# Fitting a minibinder to a Vibrio response regulator

This site posed a problem of mixed chemistry. Leucine, phenylalanine, methionine and proline side chains formed a nonpolar patch, with lysines and acidic residues close around it. A binder had to cover the patch while finding partners, or leaving water, for the charges at its rim.

The target was a response regulator from Vibrio, possibly a single domain of it: NKRTIMVVDDNESLRKFTAMLLEKQGFEVIQTEDGQQAISALDTNDIDLILMDIEMPVMDGVETSRRIRVSNKPYASVPIIAHTGDSSPVTLDKIGSSGMSDFIVKPADKNRLFDKIANWI

The starting design was a 91-residue minibinder: MSLEELLEAIEEELEEEGLRLQIYAIDDDDEEAIRIVVELIEEYKDEIGDGETFSFPVETDDGDEYLIEVVLRGGIFQAFIFDFDDLEENQ

Here is the predicted structure of the unmutated complex.
């Protein structure tokens, strides 16, 4: 019962590190660099959870979440965990209003990351 | 000097310049690798520009090999401790 997690982050080093961490834990990982790529990957892959960076070029994580949630696609309810470096009230309000499921603050301790994921899949 | 004292000292030094440090490691208990990260930040912080990635292949006294990548982004040094062999498999 392998689970597939999509890691969406324009920061190549962090994206690769996060993917390696998740793969060592037994997850399959799909890496994408922005919200546009993330939506394209959802159309062609079965993804069980998204770890979504907020601040990205092209299409940020807030807009990406909104588009996923309003789609008429089977993945519209996929768990989305925000991966944020900013836990200000303004950013947390944006995360909540965009339909994201949860958040974790960078840098994420690996045990905290795994616990968050376990809550949603 | 304990690792905690060392981290507090570098974080205080960086904060005086409006900077911060985030360290990402697979195994949180590899204290020697983390000490090397601090040494690299101390040595290179004035050379790493915003958006730049510096890569440092390192070997600990125990013979463990790591690739340490340091990225300065938005005033934050992000230091990633990768198992060097795992990274080579993905080339």
């Amino acid at each position: 019962n392998k689970r597939t997690i999509m890691v969406v982050d324009d920061n190549e080093s962090l994206r690769k590190f996060t993917a390696m961490l998740l793969e060592k834990q037994g997850f399959e990982v799909i890496q994408t660099e922005d919200g546009q790529q993330a939506i394209s990957a959802l159309d062609t892959n079965d993804i069980d959870l998204i770890l979504m960076d907020i601040e990205m070029p092209v299409m940020d994580g807030v807009e990406t979440s909104r588009r996923i949630r309003v789609s008429n696609k089977p993945y519209a309810s996929v768990p989305i965990i925000a991966h944020t470096g900013d836990s200000s009230p303004v950013t947390l309000d944006k995360i909540g209003s965009s339909g994201m499921s949860d958040f974790i603050v960078k840098p994420a301790d690996k045990n905290r990351l795994f616990d968050k994921i376990a809550n949603w899949i | 000097m304990s690792l905690e004292e060392l981290l507090e000292a570098i974080e205080e030094e960086l904060e005086e310049e409006g900077l911060r440090l985030q360290i990402y490691a697979i195994d949180d208990d590899d204290e020697e690798a983390i000490r090397i990260v601090v040494e690299l930040i101390e040595e290179y912080k004035d050379e790493i520009g915003d958006g730049e990635t510096f890569s440092f292949p390192v070997e600990t006294d125990d013979g463990d090999e790591y690739l340490i990548e340091v990225v300065l982004r938005g005033g934050i040094f992000q230091a990633f401790i990768f198992d060097f062999d795992d990274l080579e498999e993905n080339q």

Every structure and every effect on binding described here came from computational prediction, and none was measured.

At the start, binder Tyr24, Ile26, Phe80 and Phe82 surrounded target Phe17, while binder Arg73, Asp27 and Asp86 formed salt bridges with target Asp10, Lys110 and Lys24, respectively. A script chose the substitutions, and each step was built on and compared with the template, the best design up to that point.

## 1. Ala25Ile, Arg73His, Gly74Arg

The variant with Ala25Ile, Arg73His and Gly74Arg was predicted to engage the target more strongly than the starting design, and it became the template. Binder His73 stayed against target Asn11 but gave up the salt bridge to target Asp10. Arg74, in the adjoining binder loop, took over that bridge and hydrogen-bonded to the backbone of target Glu55, which may have made this a better place for the positive charge. Binder Ile25 only grazed target Phe17 and Leu21.

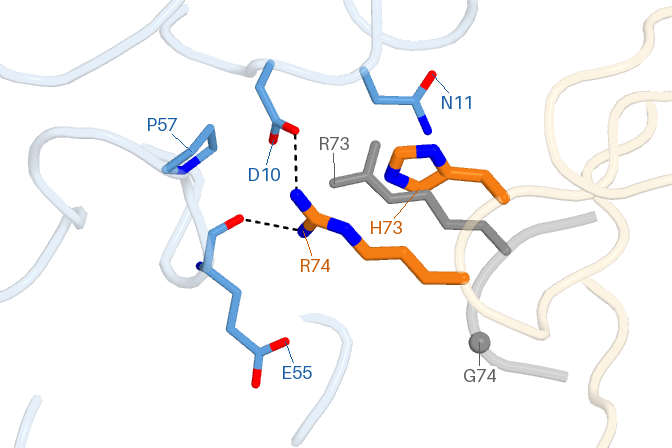
Arg73His and Gly74Arg near target Asp10, Asn11, Glu55 and Pro57, with old side chains in gray, new ones in orange and target residues in blue. In every panel, a dashed line is a polar contact in that particular model; a bond that most other predictions lack is treated as absent in the text.

## 2. Ile23Leu, Tyr24Met, Arg74His

Predicted binding with Ile23Leu, Tyr24Met and Arg74His was far worse than the template's. On the binder's first strand, Tyr24 had spanned target Leu14, Phe17 and Pro107, whereas the flexible methionine reached only Phe17. Binder His74, shorter than arginine and usually neutral, lost the bonds to target Asp10 and Glu55. Either loss could have been costly. Binder Leu23 also lost a faint contact with target Pro107.

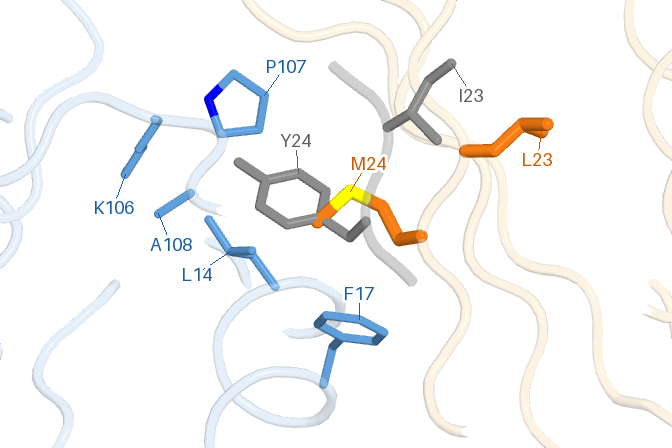
Tyr24Met and Ile23Leu with target Leu14, Phe17, Lys106 and Pro107.

## 3. Ile81Gln, Phe82Leu

For Ile81Gln with Phe82Leu, the model indicated greatly impaired binding. Phe82, on the binder's fourth strand, had rested on target Phe17 and Met20, and leucine kept only Met20. Binder Ile26 also came away from target Phe17 and Leu21. Binder residue 81 hardly met the target in either form, though a polar glutamine there might have disturbed the binder's own packing.

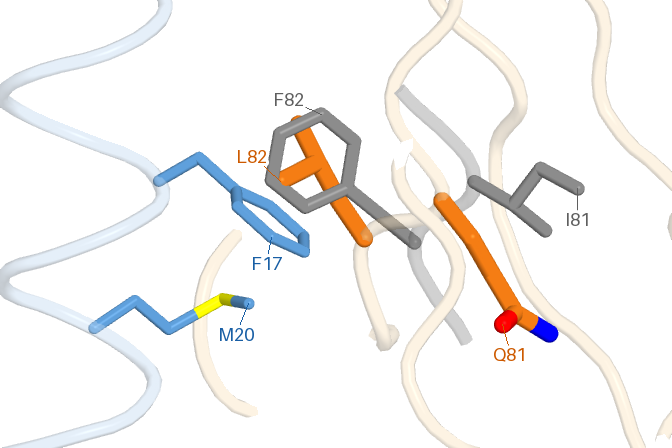
Phe82Leu and Ile81Gln beside target Phe17 and Met20.

## 4. Asp27Ala, Arg74Tyr

Asp27Ala with Arg74Tyr fell far short of the template in the prediction. Binder loop residue Asp27 had made a salt bridge with target Lys24 and a backbone hydrogen bond to target Lys110, and alanine kept neither. Binder Tyr74 found no lasting contact to replace the arginine's bonds to target Asp10 and Glu55. Removing charge pairs at both ends of the site was a plausible cause.

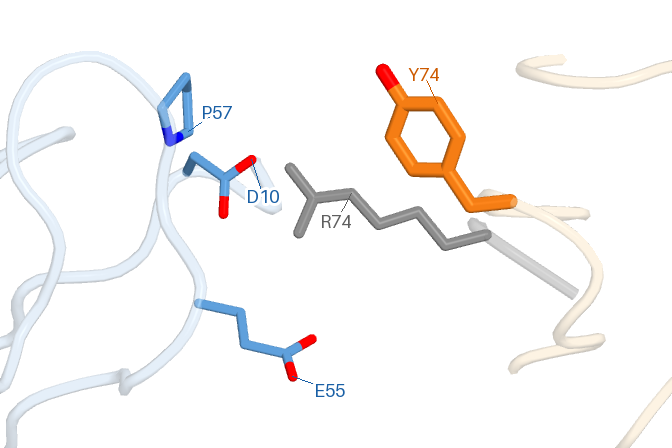
Arg74Tyr near target Asp10, Glu55 and Pro57.

## 5. Ile23Gln, Tyr24Arg, Asp27Arg, Phe80Gln

Were the binder to take on Ile23Gln, Tyr24Arg, Asp27Arg and Phe80Gln, a large loss of binding would be expected. The model could not place this variant reliably, so only the old contacts offered clues. The binder's Tyr24 and Phe80 rings had both covered target Leu14 and Phe17, a surface ill suited to polar replacements. Binder Arg27 would also have brought positive charge toward target Lys24 and Lys110.

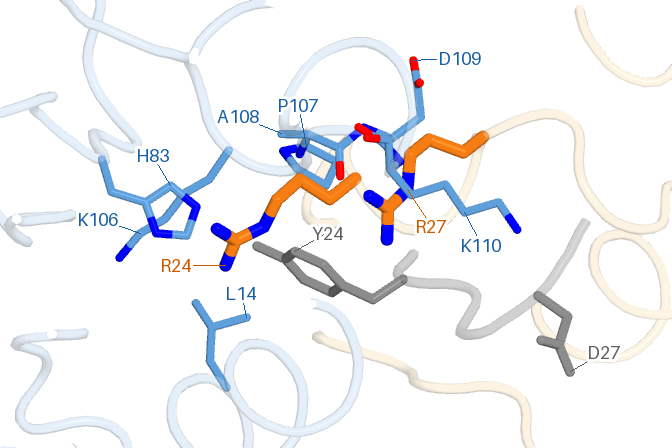
Tyr24Arg and Asp27Arg, with the variant laid onto the template's pose, near target Leu14, Pro107, Asp109 and Lys110.

## 6. Arg74Pro, Asn90Ser

According to the model, Arg74Pro with Asn90Ser weakened the interface greatly. Proline has neither charge nor a hydrogen-bond donor, and the binder loop lost its hold on target Asp10 and Glu55. Neighboring binder His73 left target Asn11 as well. Ser90, in the binder's third helix, settled against target Met20, which apparently did not compensate.

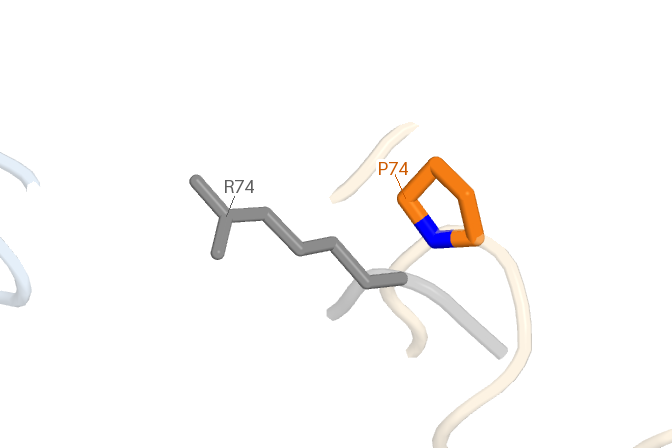
Arg74Pro, with the old binder laid onto the new pose and no target residue near enough to draw.

## 7. Thr53Lys, Glu69Asp

The variant carrying Thr53Lys and Glu69Asp was computed to bind more strongly than the template and replaced it. The contacts did not explain the gain. Residue 53, on the binder's second strand, only brushed target Ser13 before and after, and residue 69, on the third, had no persistent target partner as either acid.

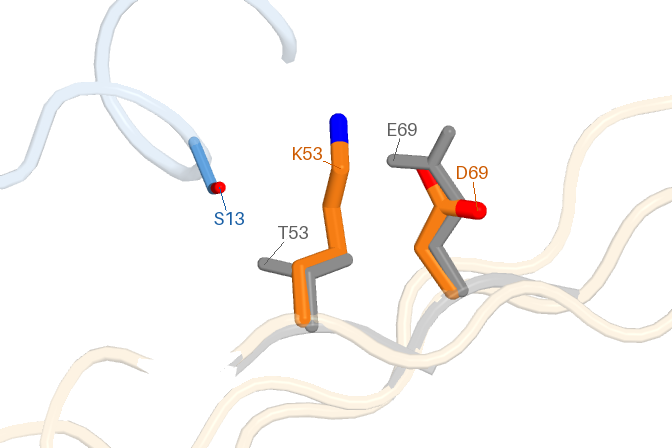
Thr53Lys and Glu69Asp near target Ser13.

## 8. Tyr24Glu, Ile25Ala

With Tyr24Glu and Ile25Ala, predicted binding was far poorer than the template's, and no dependable arrangement of the complex emerged. A carboxylate is costly to strip of water, so binder Glu24 was probably a poor cover for target Leu14, Phe17 and Pro107. Binder Ile25 had only skimmed target Phe17, but its loss may have contributed.

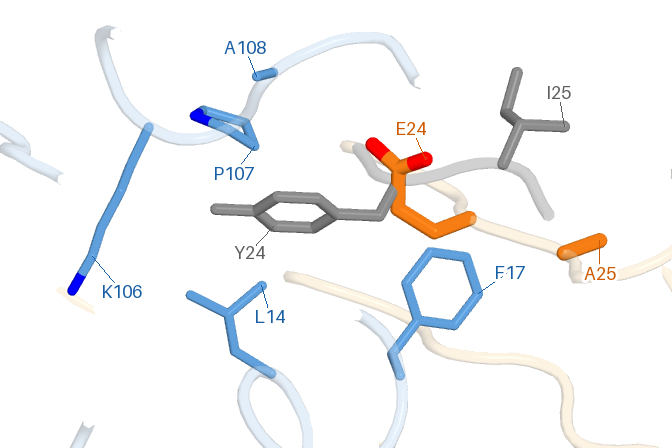
Tyr24Glu and Ile25Ala with target Leu14, Phe17, Lys106 and Pro107.

## 9. Asp27Leu, Phe82Leu

The prediction for Asp27Leu with Phe82Leu was impaired binding. Nonpolar binder Leu27 could not keep the salt bridge to target Lys24. It also lost the backbone hydrogen bond to target Lys110, although binder Ile26 picked one up. Binder Leu82 this time held target Phe17 and released Met20, so here, as in step 3, it covered only part of what phenylalanine had.

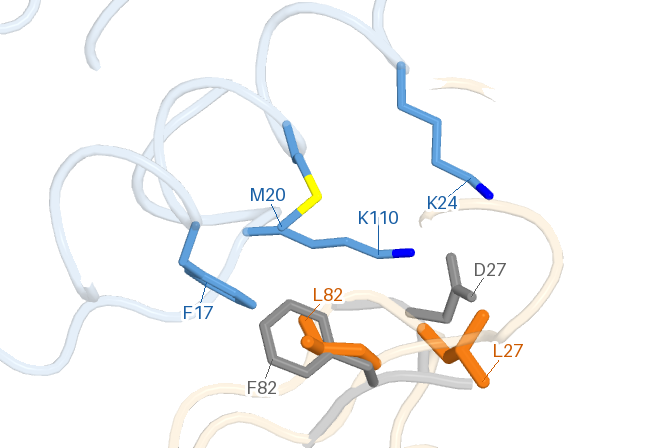
Phe82Leu and Asp27Leu beside target Phe17, Met20, Lys24 and Lys110.

## 10. Gln22Glu, Ile26Glu, Phe80Ile, Asn90Met

Together, Gln22Glu, Ile26Glu, Phe80Ile and Asn90Met outperformed the template in the prediction and were carried forward. Binder Glu26 gave up some nonpolar contact but stayed on target Leu21 and formed salt bridges with target Lys24 and Lys110. That seemed a good match for a rim position, though no substitution was tested alone. Binder Asp27 shifted its salt bridge from Lys24 to Lys110.

Binder Glu22 still lay against target Lys106 and Pro107, and Ile80 preserved the phenylalanine's contacts with target Ser13, Leu14 and Phe17. Binder Met90 reached target Lys16, and Asp69 now hydrogen-bonded to target Ser13.

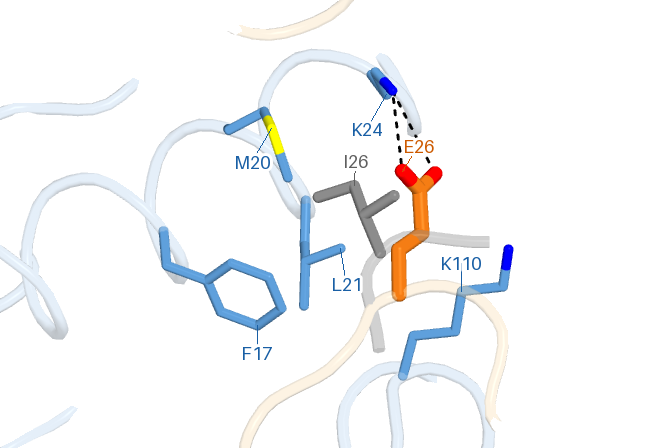
Ile26Glu among target Phe17, Met20, Leu21, Lys24 and Lys110.

## 11. Tyr24Phe, Phe82Ile

Adopting Tyr24Phe and Phe82Ile gave an expected improvement in binding, and both entered the template. Without the hydroxyl, binder Phe24 kept target Leu14, Phe17 and Pro107 and added Lys106, perhaps because a wholly nonpolar ring sat more comfortably there. Binder Ile82 lost the old ring's contact with target Ser13 and only grazed Phe17, while binder Met90 gained contact with Phe17.

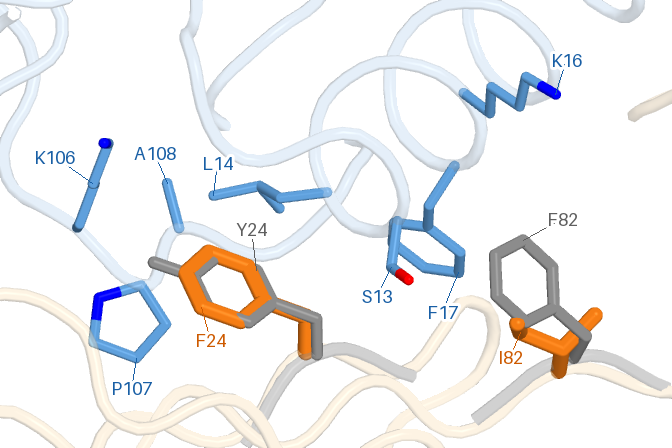
Tyr24Phe and Phe82Ile with target Ser13, Leu14, Phe17, Lys106 and Pro107.

## 12. Ile82Phe, Phe84Gln

In the model, Ile82Phe with Phe84Gln left the interface about as strong as before, and the template was kept. The restored binder ring lay on target Ser13, Phe17 and Met20, but binder Met90 lost Phe17, suggesting that the two could cover for each other. Residue 84, in the binder's third helix, stayed clear of the target. This result hinted that the gain in step 11 owed more to Phe24 than to Ile82.

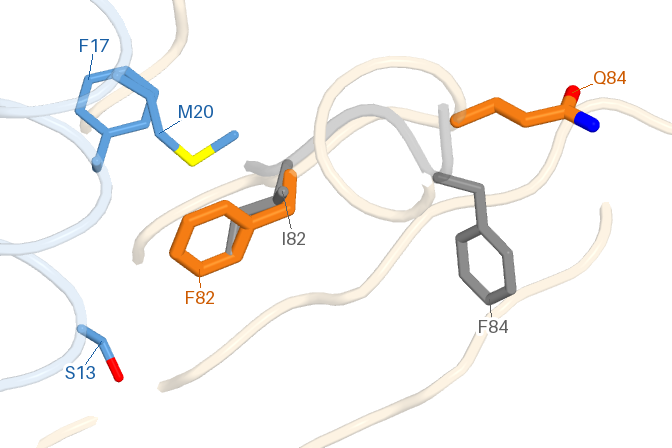
Ile82Phe and Phe84Gln near target Ser13, Phe17 and Met20.

## 13. Phe24Lys, Val71Ala, Ile80Phe, Glu89Lys

The variant with Phe24Lys, Val71Ala, Ile80Phe and Glu89Lys was predicted to engage the target far less strongly, and its placement was uncertain. A lysine at binder position 24 would have put charge on the nonpolar patch, close to target Lys106. That seemed a likelier cause than binder Phe80, which earlier templates had accommodated. Binder Val71 had rested on target Asn11, and Glu89 had lightly touched target Met20, Glu23 and Lys24, so those changes could also have mattered.

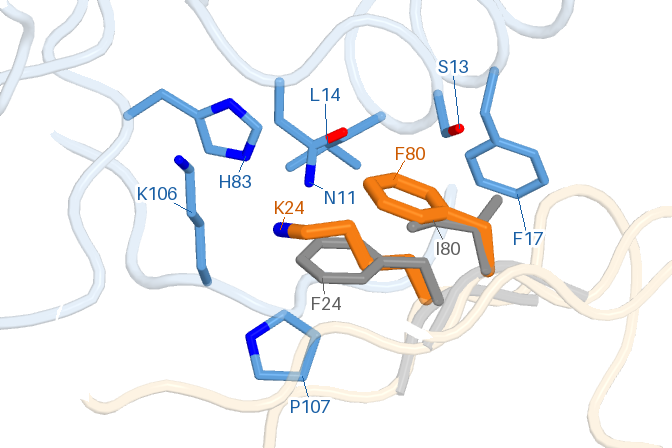
Phe24Lys and Ile80Phe, with the variant laid onto the template's pose, near target Ser13, Leu14, Phe17, Lys106 and Pro107.

## 14. Phe24Tyr, Ile25Ala

Computed binding for Phe24Tyr with Ile25Ala was worse than the template's. Binder Tyr24 still covered target Leu14, Phe17 and Pro107 but lost Lys106, reversing the change seen in step 11. Binder residue 25 grazed target Phe17 either way. The result fitted a preference for phenylalanine, although the isoleucine might also have supported its loop.

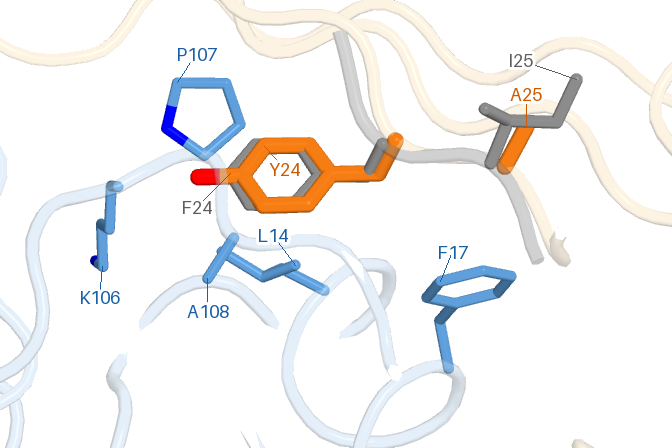
Phe24Tyr and Ile25Ala beside target Leu14, Phe17, Lys106 and Pro107.

## 15. Lys53Ala, Asp69Asn, Gln78Leu

For Lys53Ala, Asp69Asn and Gln78Leu, the model returned severely impaired binding and no trustworthy complex. Gln78, on the binder's fourth strand, had hydrogen-bonded to target Asn11, which a leucine side chain cannot do. Binder Asp69 had bonded to target Ser13, and asparagine could in principle have done the same, while Lys53 had been marginal. Gln78Leu was therefore the clearest suspect, though the other changes altered both positions from step 7.

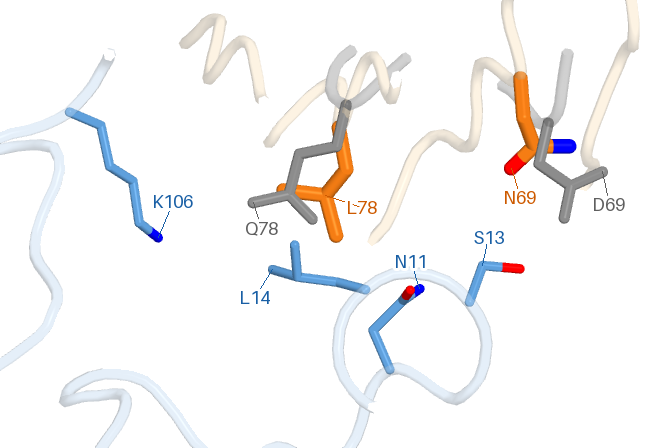
Gln78Leu and Asp69Asn near target Asn11, Ser13, Leu14 and Lys106.

## 16. Glu26Ile, Asp27Glu, Asp28Ser, Asp86Tyr

Glu26Ile, Asp27Glu, Asp28Ser and Asp86Tyr together left the binder far behind the template in the prediction, with its position unresolved. Binder Glu26 and Asp86 had both paired with target Lys24, and both charges were removed. Earlier templates had tolerated Ile26, but always alongside Asp86. Binder Glu27 retained the charge that had faced target Lys110. Any relief from removing binder Asp28, near the like-charged target Asp109, was evidently insufficient.

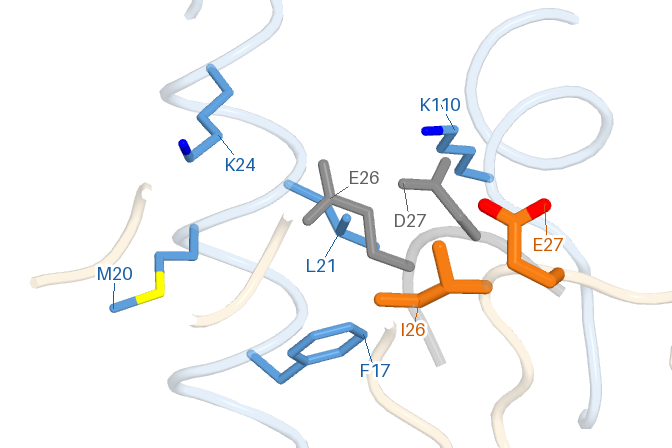
Glu26Ile and Asp27Glu near target Phe17, Leu21, Lys24 and Lys110.

## 17. Arg20Lys, Phe24Tyr, Ile25Ala, Glu89Ala

Taking on Arg20Lys, Phe24Tyr, Ile25Ala and Glu89Ala brought an expected loss of binding. As in step 14, binder Tyr24 missed target Lys106. Binder Lys20 lost a faint contact with target Gly85, Ala89 no longer brushed the target helix, and Asp27 lost its salt bridge to target Lys110. The pair shared with step 14 may have been enough to explain the decline.

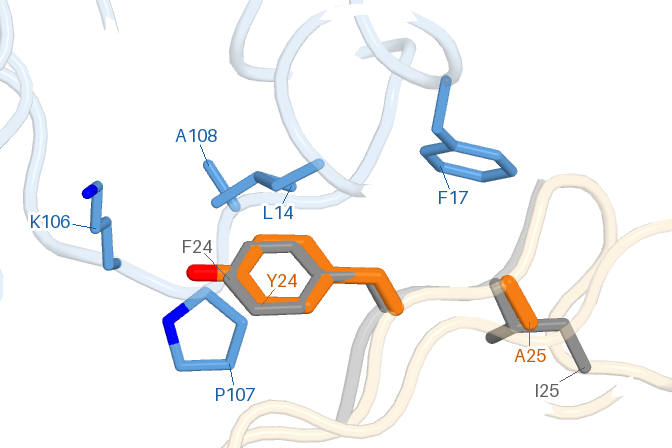
Phe24Tyr and Ile25Ala with target Leu14, Phe17, Lys106 and Pro107.

## 18. Arg20Asn, Ile82Leu, Asp86Gly

The model found that Arg20Asn, Ile82Leu and Asp86Gly greatly weakened the interface. Binder Gly86 lost the salt bridge to target Lys24 and most of the contact with Met20, and glycine may also have loosened the binder's third helix. Binder Leu82 rested on target Phe17, but Met90 withdrew from it. Binder Asn20 no longer reached target Gly85.

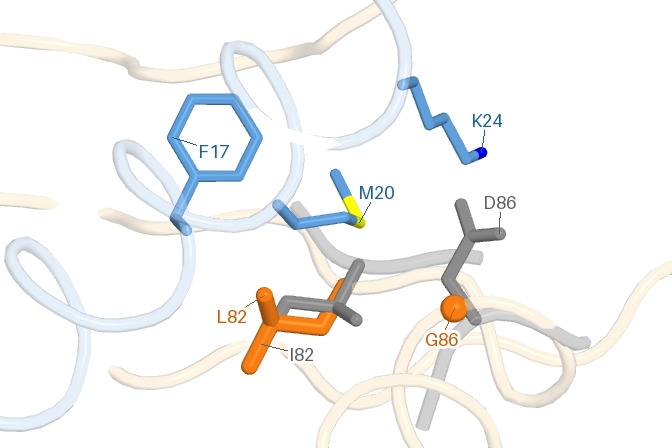
Asp86Gly and Ile82Leu near target Phe17, Met20 and Lys24.

## The resulting design and what the site favored

The best design was the template from step 11, which combined the substitutions of steps 1, 7, 10 and 11. It had a confidently modelled interface and was predicted to bind far better than the starting design.

Its sequence was: MSLEELLEAIEEELEEEGLRLEIFIEDDDDEEAIRIVVELIEEYKDEIGDGEKFSFPVETDDGDEYLIDVVLHRGIFQAIIIDFDDLEEMQ

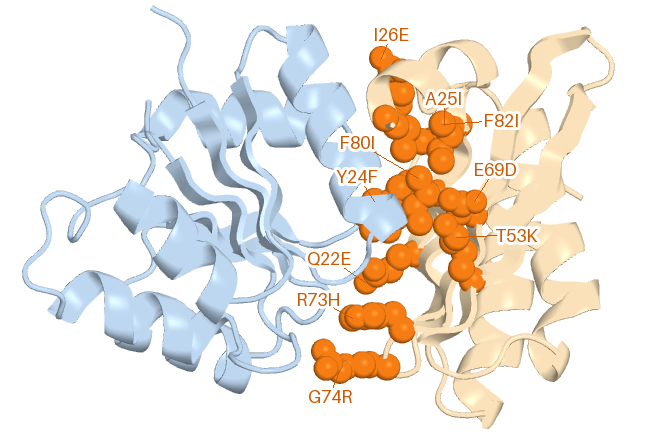
The whole final complex, with the target in pale blue, the binder in pale orange and side chains that differ from the start as orange spheres.

Because substitutions always came in groups, the preferences at single positions remained inferences. The predictions favored nonpolar cover for target Leu14, Phe17 and Pro107: an aromatic ring at binder position 24, preferably phenylalanine, with isoleucine or phenylalanine at 80 and 82. Binder Met90 extended that cover toward target Lys16 and Met20, and Glu22 lay against target Lys106 and Pro107.

At the rim, the predictions favored complementary charge, with binder Glu26, Asp27 and Asp86 facing target Lys24 and Lys110. On the acidic side they favored binder Arg74, which in the final model bonded to the backbone of target Glu55 while His73 bonded to Asp10. Binder Gln78 and Asp69 supplied hydrogen bonds to target Asn11 and Ser13.

The changes to avoid, each seen only in variants predicted to bind worse, were a charge or methionine at binder position 24, glutamine at 80, leucine at 78 or 82, a return to alanine at 25, replacement of Arg74, and loss of the acid at 27 or 86.